Minibinder edits against a Micromonospora TetR regulator

The target is a TetR transcriptional regulator from an unclassified Micromonospora, annotated with a CgmR-like C-terminal domain. The sequence used may be just one domain of the protein. All structures and binding outcomes here are computed predictions, not measurements.

Target: MYHFRTKEALMVALVDEVVDGWERELTGRLHVPLSEAPQDRLRSYLDWSLSGTFDVADLVMLTDPRLRDRLTARWAERLGPWLEIPDALPSAMRGRLTSVRLIADGAWFADATGTFPLSPDERARVREVADRLLGH

Starting binder, 82 residues: DDEDDDEKEEDIAELEIMVKVLEKLSERAKGSGSPDHVPRIRRIFKDLFKYLGELAEEYGAEDDEEYRRLDEILDFVRRFFR

In silico complex, binder last:
């Protein structure tokens, strides 16, 4: 019991290290200010999520059932500036951006878990679909 | 008791998962070439080493199996710094 708070701090540090890596990859793919560009930052997320470089470390926030709510909240807080979709956008645009985020999440999750991992051809076709949703 | 053994097994299993995640992050840091990744990962290993020491004090009089598993985790952490 007394060491549970120390374990929690270690797990939060692991989540932070994983997210730090994600933010570096997303930043390297974004060429406009983050706050001004919901379509561009979600494109960066899609591009990263389709990279095929995910493994068990990217599931770190899900590894401890006792801490899952805390760790997933931390992950979401850290990535919120990248992944939030402004309520002020037109409803049709919010639907398209939400669909792109879901596609991206499915792609990296499949690779990280090893469940139905994407082939290179499947990645190309998924990218084409998501690009149309982004207005390309 | 069996309840105490279950709690210790859960703690050690979670530590084994944490070490696996740290191992993957260490591999990523080496592949990226970023100088900032290595010091942060070393700090997490150092904090894990301190946490292991606290667990060893708590568990030390009771179980050879959990001691063996903690010692293996400690040996892995030591090798990271070589």
């Amino acid at each position: 019991m007394y060491h549970f708070r120390t374990k929690e701090a270690l797990m939060v540090a692991l989540v932070d290290e994983v997210v730090d890596g994600w933010e570096r990859e997303l930043t390297g793919r974004l060429h406009v200010p983050l706050s001004e560009a919901p379509q561009d930052r979600l494109r960066s997320y899609l591009d990263w999520s389709l990279s095929g470089t995910f493994d068990v470390a990217d599931l770190v926030m899900l590894t401890d059932p006792r801490l899952r709510d805390r760790l997933t909240a931390r992950w979401a807080e850290r990535l919120g500036p990248w992944l939030e979709i402004p309520d002020a956008l037109p409803s049709a645009m919010r639907g398209r951006l939400t669909s792109v985020r879901l596609i991206a999440d499915g792609a990296w999750f499949a690779d990280a878990t090893g469940t139905f991992p994407l082939s290179p051809d499947e990645r190309a076709r998924v990218r084409e679909v998501a690009d149309r949703l982004l207005g390309h | 008791d069996d309840e105490d053994d279950d709690e210790k097994e859960e703690d050690i299993a979670e530590l084994e998962i944490m070490v696996k995640v740290l191992e993957k992050l260490s591999e990523r840091a080496k592949g990226s070439g970023s100088p900032d990744h290595v010091p942060r990962i070393r700090r997490i290993f150092k904090d894990l080493f301190k946490y292991l020491g606290e667990l060893a004090e708590e568990y030390g009089a009771e179980d050879d199996e959990e001691y063996r598993r903690l010692d293996e985790i400690l040996d892995f952490v030591r090798r990271f710094f070589r």

The site is mostly helical. Target L10, M11, L14, A57 and V60 form a hydrophobic patch, bordered by polar groups that include K7, E17, R24, D58, D64 and R66. The binder meets it with helices 1 and 2. Each mutant is compared with the reference, the best design so far, which begins as the starting binder. Residues belong to the binder unless marked as the target's.

1. E14Q and K50E. In helix 1, E14 forms salt bridges with target K7 and R66 but lies near the like-charged target D64; K50 has no stable contact. The mutant is probably a tighter binder and becomes the reference. Q14 hydrogen-bonds to the backbone of target T63 and rests against target D64. Relief of charge repulsion is a likely reason, though neither edit is tested alone.

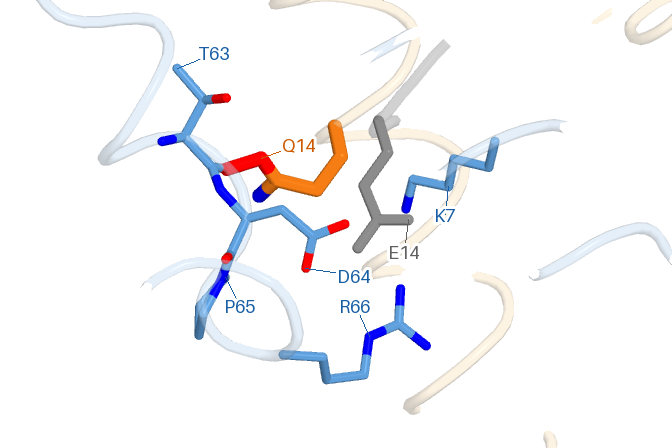
E14Q with target K7, T63, D64 and R66, showing the old side chain in gray, the new one in orange and target residues in blue. Here and below, any dashes link polar atoms that lie close in one sampled model; the text follows the consensus of the predictions, so the two can differ.

2. E54D and E58Q. In helix 2, E54 grazes target H3 and E58 hydrogen-bonds to it. Once both edits are made, the predicted interaction is preserved, and the reference stays. D54 makes no stable contact and Q58 only brushes target M1, so that hydrogen bond appears dispensable.

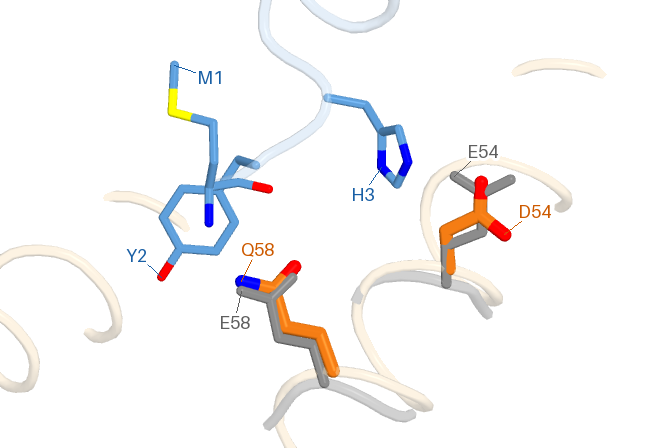
E58Q and E54D with target M1, Y2 and H3.

3. E10Q. E10, in helix 1, only skims target R66. The mutant should bind much as the reference does and is not kept. Q10 has no lasting contact, suggesting that this peripheral charge contributes little.

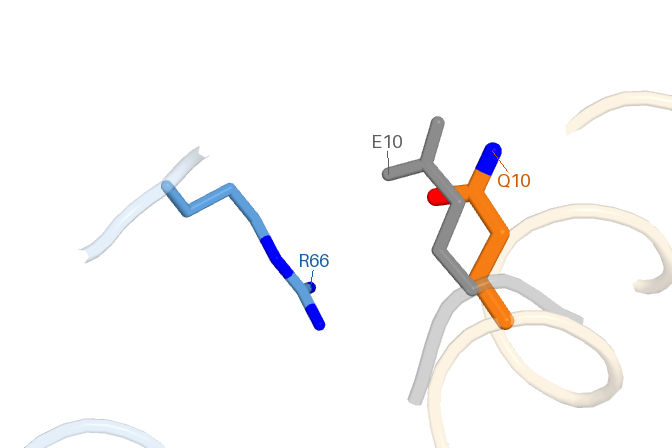
E10Q with target R66.

4. Q14N, M18Y, H37R and Y51T. Q14 bonds to the target T63 backbone, and M18 lies on target L10, M11 and L14. H37 hydrogen-bonds to target E17 and R24, while Y51 covers target H3, T6, K7 and L10. This variant shows reduced predicted binding and is dropped. N14 and Y18 hydrogen-bond to target D64, and R37 pairs with target E17 but approaches the like-charged target R24. T51 loses the tyrosine's contacts entirely, one plausible cost among several.

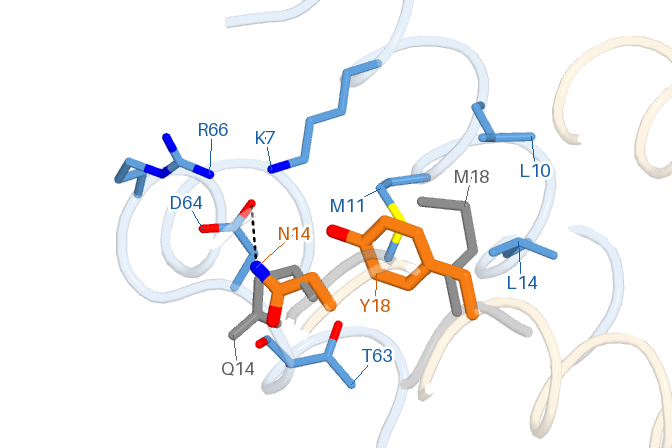
M18Y and Q14N with target K7, L10, M11, L14, T63 and D64.

5. Q14S, I41K and E54Q. Q14 meets target T63 and D64, I41 leans on target E17, and E54 grazes target H3. With these edits, the modelled complex seems more loosely bound, so the reference stands. S14 bonds to target K7 instead, K41 has no stable partner, and Q54 reaches target H3 and T6. Lost packing at 14 and 41 may outweigh the new bonds.

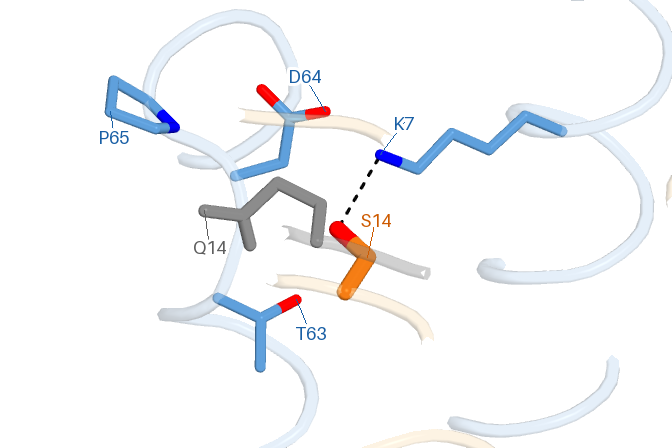
Q14S with target K7, T63, D64 and P65.

6. L25V, L48V and E54P. L25 contacts target E17, V18 and A57, L48 sits on target L10, and E54 skims target H3. The mutant is probably a looser binder and is set aside. V25 no longer reaches target A57, while V48 keeps its partner. Shorter side chains may fill the interface less well, and proline may distort helix 2.

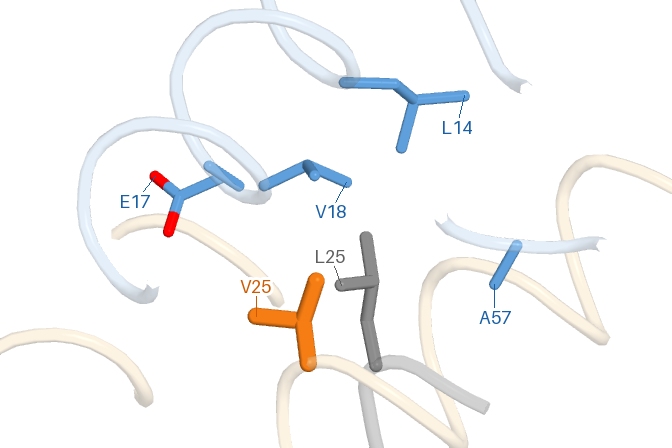
L25V with target L14, E17, V18 and A57.

7. I44V. I44, in helix 2, rests on target A13 and L14. Once it is shortened, the predicted interaction is undermined, and the edit is discarded. V44 retains only target L14, and H37 loses its hold on target E17. This position apparently needs more hydrophobic reach than valine offers.

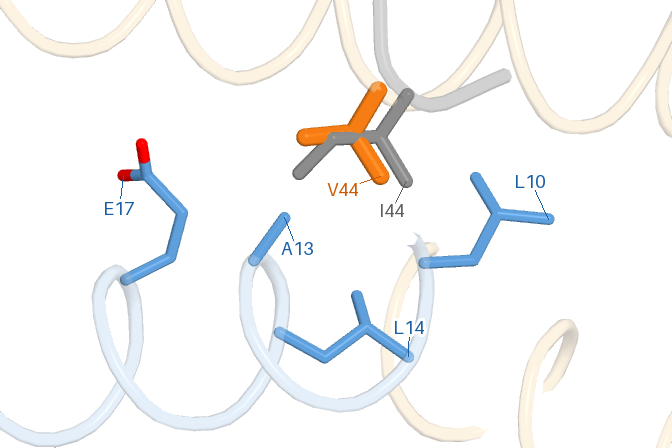
I44V with target L10, A13, L14 and E17.

8. R28K and Y51F. R28, in helix 1, forms salt bridges with target D55 and D58; Y51 spans target H3, T6, K7 and L10. The mutant should bind less avidly than the reference, which remains. F51 keeps the same partners, whereas K28 pairs only with target D58. Packing by H37 and I41 on target E17 also disappears, so the cause is uncertain.

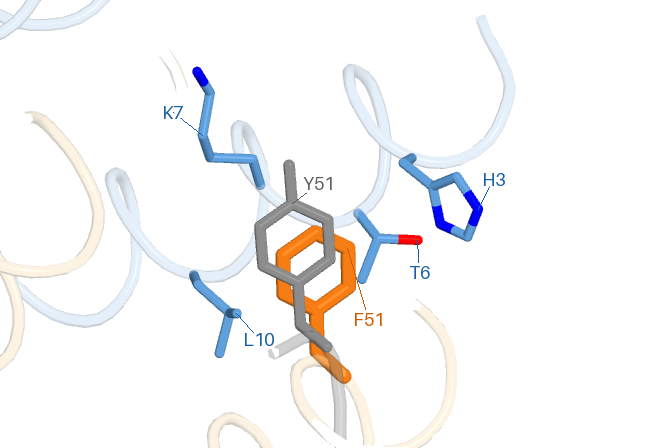
Y51F with target H3, T6, K7 and L10.

9. E10S, V21A and R28E. E10 brushes target R66, V21 sits against target L14, A57 and V60, and R28 pairs with target D55 and D58. The variant shows essentially unchanged predicted binding and is not adopted. A21 retains only target A57 and E28 forms neither salt bridge, while Q14 gains contact with target K7. The contacts do not readily explain this tolerance.

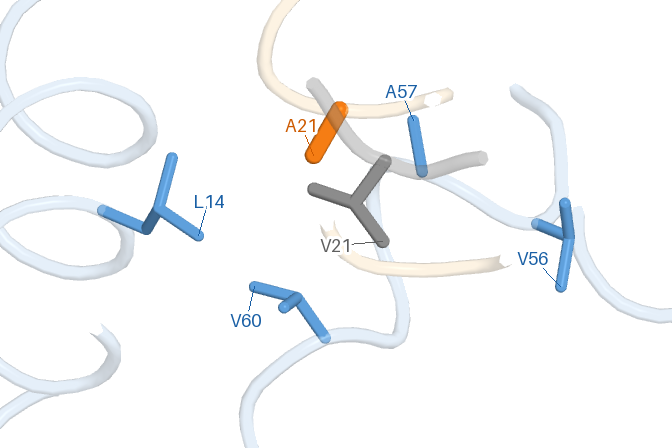
V21A with target L14, V56, A57 and V60.

10. D11E, I41K, D47F and L55K. D11 forms salt bridges with target K7 and R66. I41 touches target E17, D47 grazes target L10, and L55 rests on target H3. With these edits, the modelled complex seems far more loosely bound, and the reference is retained. F47 settles on target L10, but Y51 loses that contact. E11 forms neither salt bridge, and neither lysine replaces the hydrophobic packing; these losses plausibly add up.

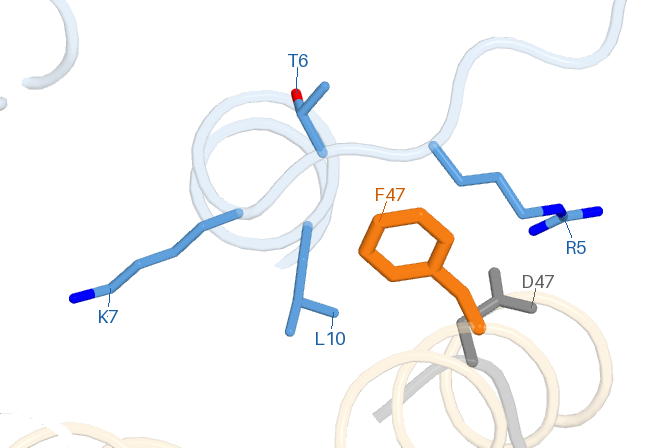
D47F with target R5, T6, K7 and L10.

11. I17L. I17, in helix 1, lies against target T63. The mutant is probably indistinguishable from the reference in binding and is not kept. L17 makes the same contact, so either branching pattern seems to fit.

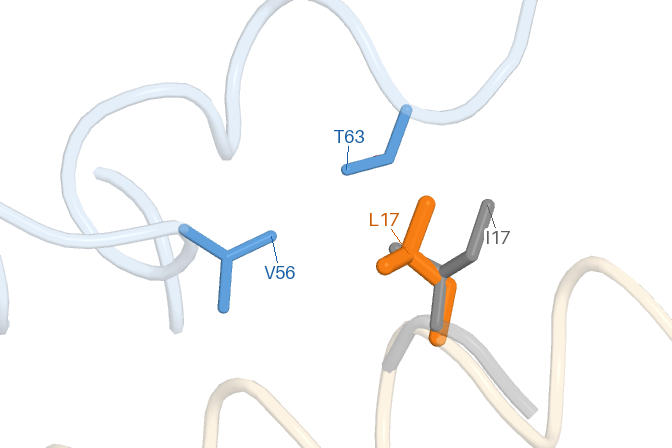
I17L with target V56 and T63.

12. E7Y, Y51H and E54N. E7 has no stable contact, Y51 covers target H3, T6, K7 and L10, and E54 grazes target H3. Once these edits are made, the predicted interaction is weakened, and they are dropped. Y7 skims target R66 and N54 leans on target H3, but H51 misses target K7. A smaller, more polar ring may cover this surface less well.

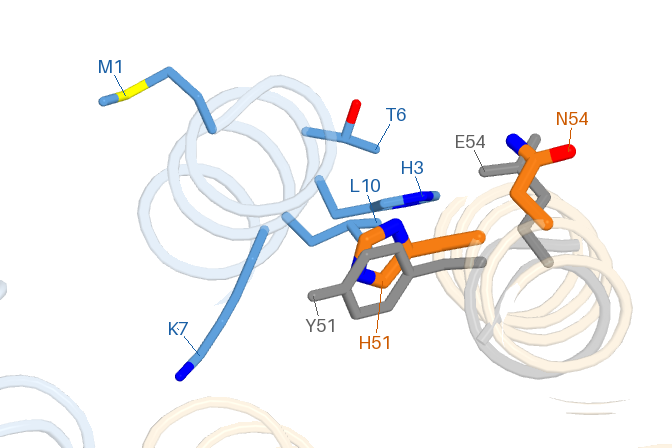
Y51H and E54N with target H3, T6, K7 and L10.

13. V21S. V21, in helix 1, nestles against target L14, A57 and V60. The mutant should bind more avidly and becomes the reference. S21 keeps those neighbours and adds a hydrogen bond to the backbone of target A57. The hydroxyl probably satisfies a backbone group that neither valine nor alanine can, even as K24 and R28 lose contact with target D55.

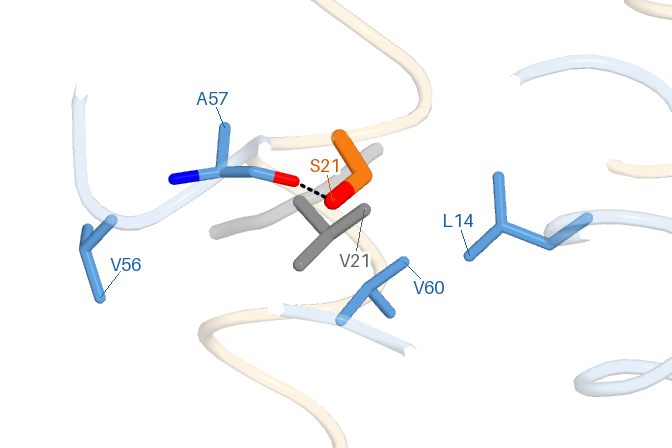
V21S with target L14, V56, A57 and V60.

14. I44L, Y51F, A61G and I73L. In the current reference, I44 contacts only target A13, and Y51 covers target H3, T6, K7 and L10. A61 in a loop and I73 in helix 3 have no stable contacts. The variant shows improved predicted binding and is carried forward. L44 spans target A13, L14 and E17, while F51 keeps its partners apart from target H3. Leucine's wider reach would fit the loss with valine, but no edit is isolated.

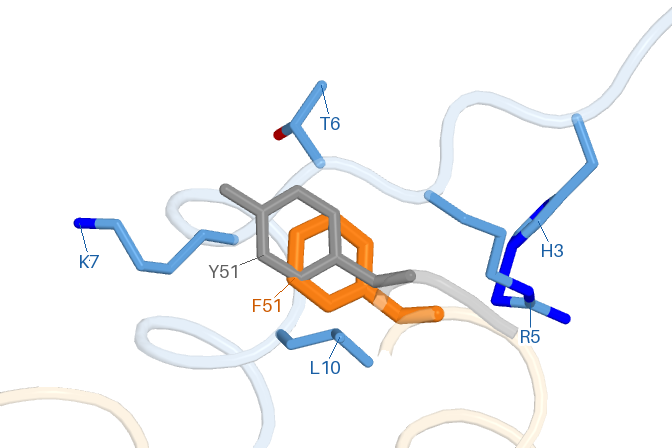
Y51F with target H3, T6, K7 and L10.

15. D1S and Y59F. Neither D1 at the N-terminus nor Y59 in helix 2 holds a target contact. With both edits, the modelled complex seems just as tightly bound, and the reference stays. The replacements also make no stable contact, which likely explains the indifference.

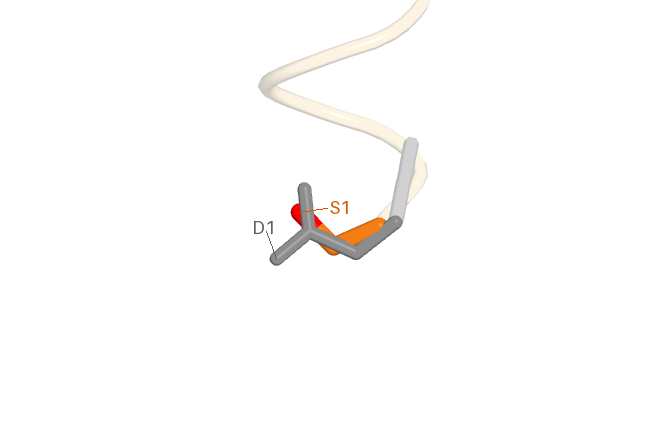
D1S, with no target residue close enough to draw.

16. Y59F alone. Y59 has no stable target partner. The mutant probably binds about as well as the reference and is not adopted. F59 also stays clear, so the hydroxyl seems unimportant, although L44 slips off target L14.

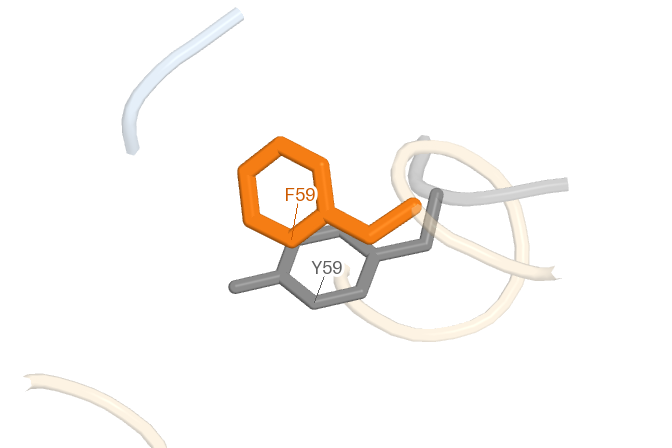
Y59F, with no target residue near enough to show.

17. K20G, R28Q and F51L. K20, in helix 1, grazes target A57. R28 now lies on target W48, hydrogen-bonds to target T53 and pairs with target D58; F51 covers target T6, K7 and L10. Once the edits are made, the predicted interaction is undermined, so the reference holds. Q28 loses all stable contact and L51 misses target L10. Either could matter, as could glycine loosening the helix, though R28E was tolerated in an earlier background.

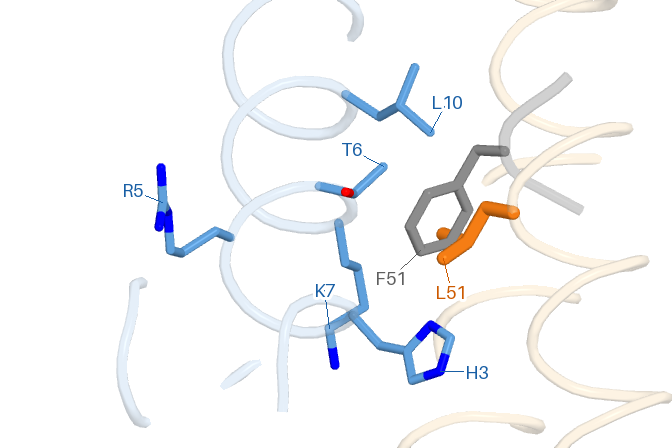
F51L with target H3, T6, K7 and L10.

18. H37F, D64S and L74R. H37, in helix 2, hydrogen-bonds to and leans on target R24. Binder D64 in a loop and L74 in helix 3 have no stable contacts. The mutant should bind more avidly and becomes the reference. F37 lies against target E17 and R24, while S34 takes over hydrogen bonding to the latter. The ring may suit the aliphatic stems of these charged residues, although the other edits could contribute indirectly.

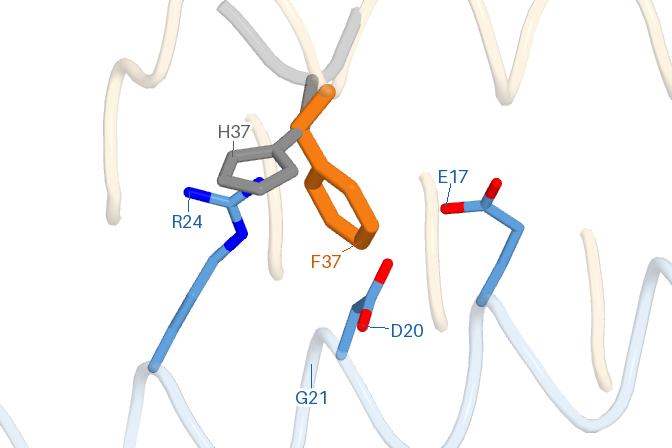
H37F with target E17, D20, G21 and R24.

The best design overall is mutant 18, carrying E14Q, V21S, H37F, I44L, K50E, Y51F, A61G, D64S, I73L and L74R. It is predicted to bind far better than the start, with a confidently modelled interface.

Final binder: DDEDDDEKEEDIAQLEIMVKSLEKLSERAKGSGSPDFVPRIRRLFKDLFEFLGELAEEYGGEDSEEYRRLDELRDFVRRFFR

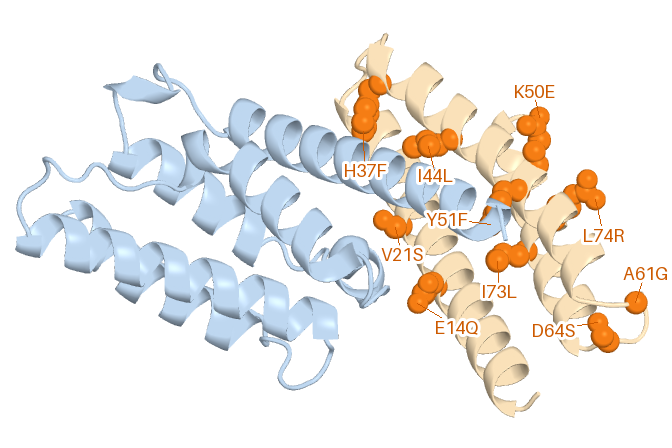
The final complex, with the target in pale blue, the binder in pale orange and side chains that differ from the start as orange spheres.

The predictions favor a hydrophobic centre, with M18, L22, L25 and L44 against the stretch from target L10 to V18. They also favor aromatic rings at 51, over target T6, K7 and L10, and at 37, over target E17 and R24. Polar side chains suit spots where they meet the target backbone: serine at 21 for target A57, and neutral glutamine at 14 for target T63. Around the rim, D11 pairs with target K7 and R66, K24 and R28 with target D58, and R40 with target E17 and D20, though the charge at 28 is not always needed.

The predictions argue against valine at 44. Less certainly, because these edits come in groups, they disfavor shortening 14 or 25, lysine at 41 or 55, and small or polar replacements for the ring at 51. Only V21S and I44V isolate a predicted gain and a predicted loss, making positions 21 and 44 the firmest guides to what this target wants.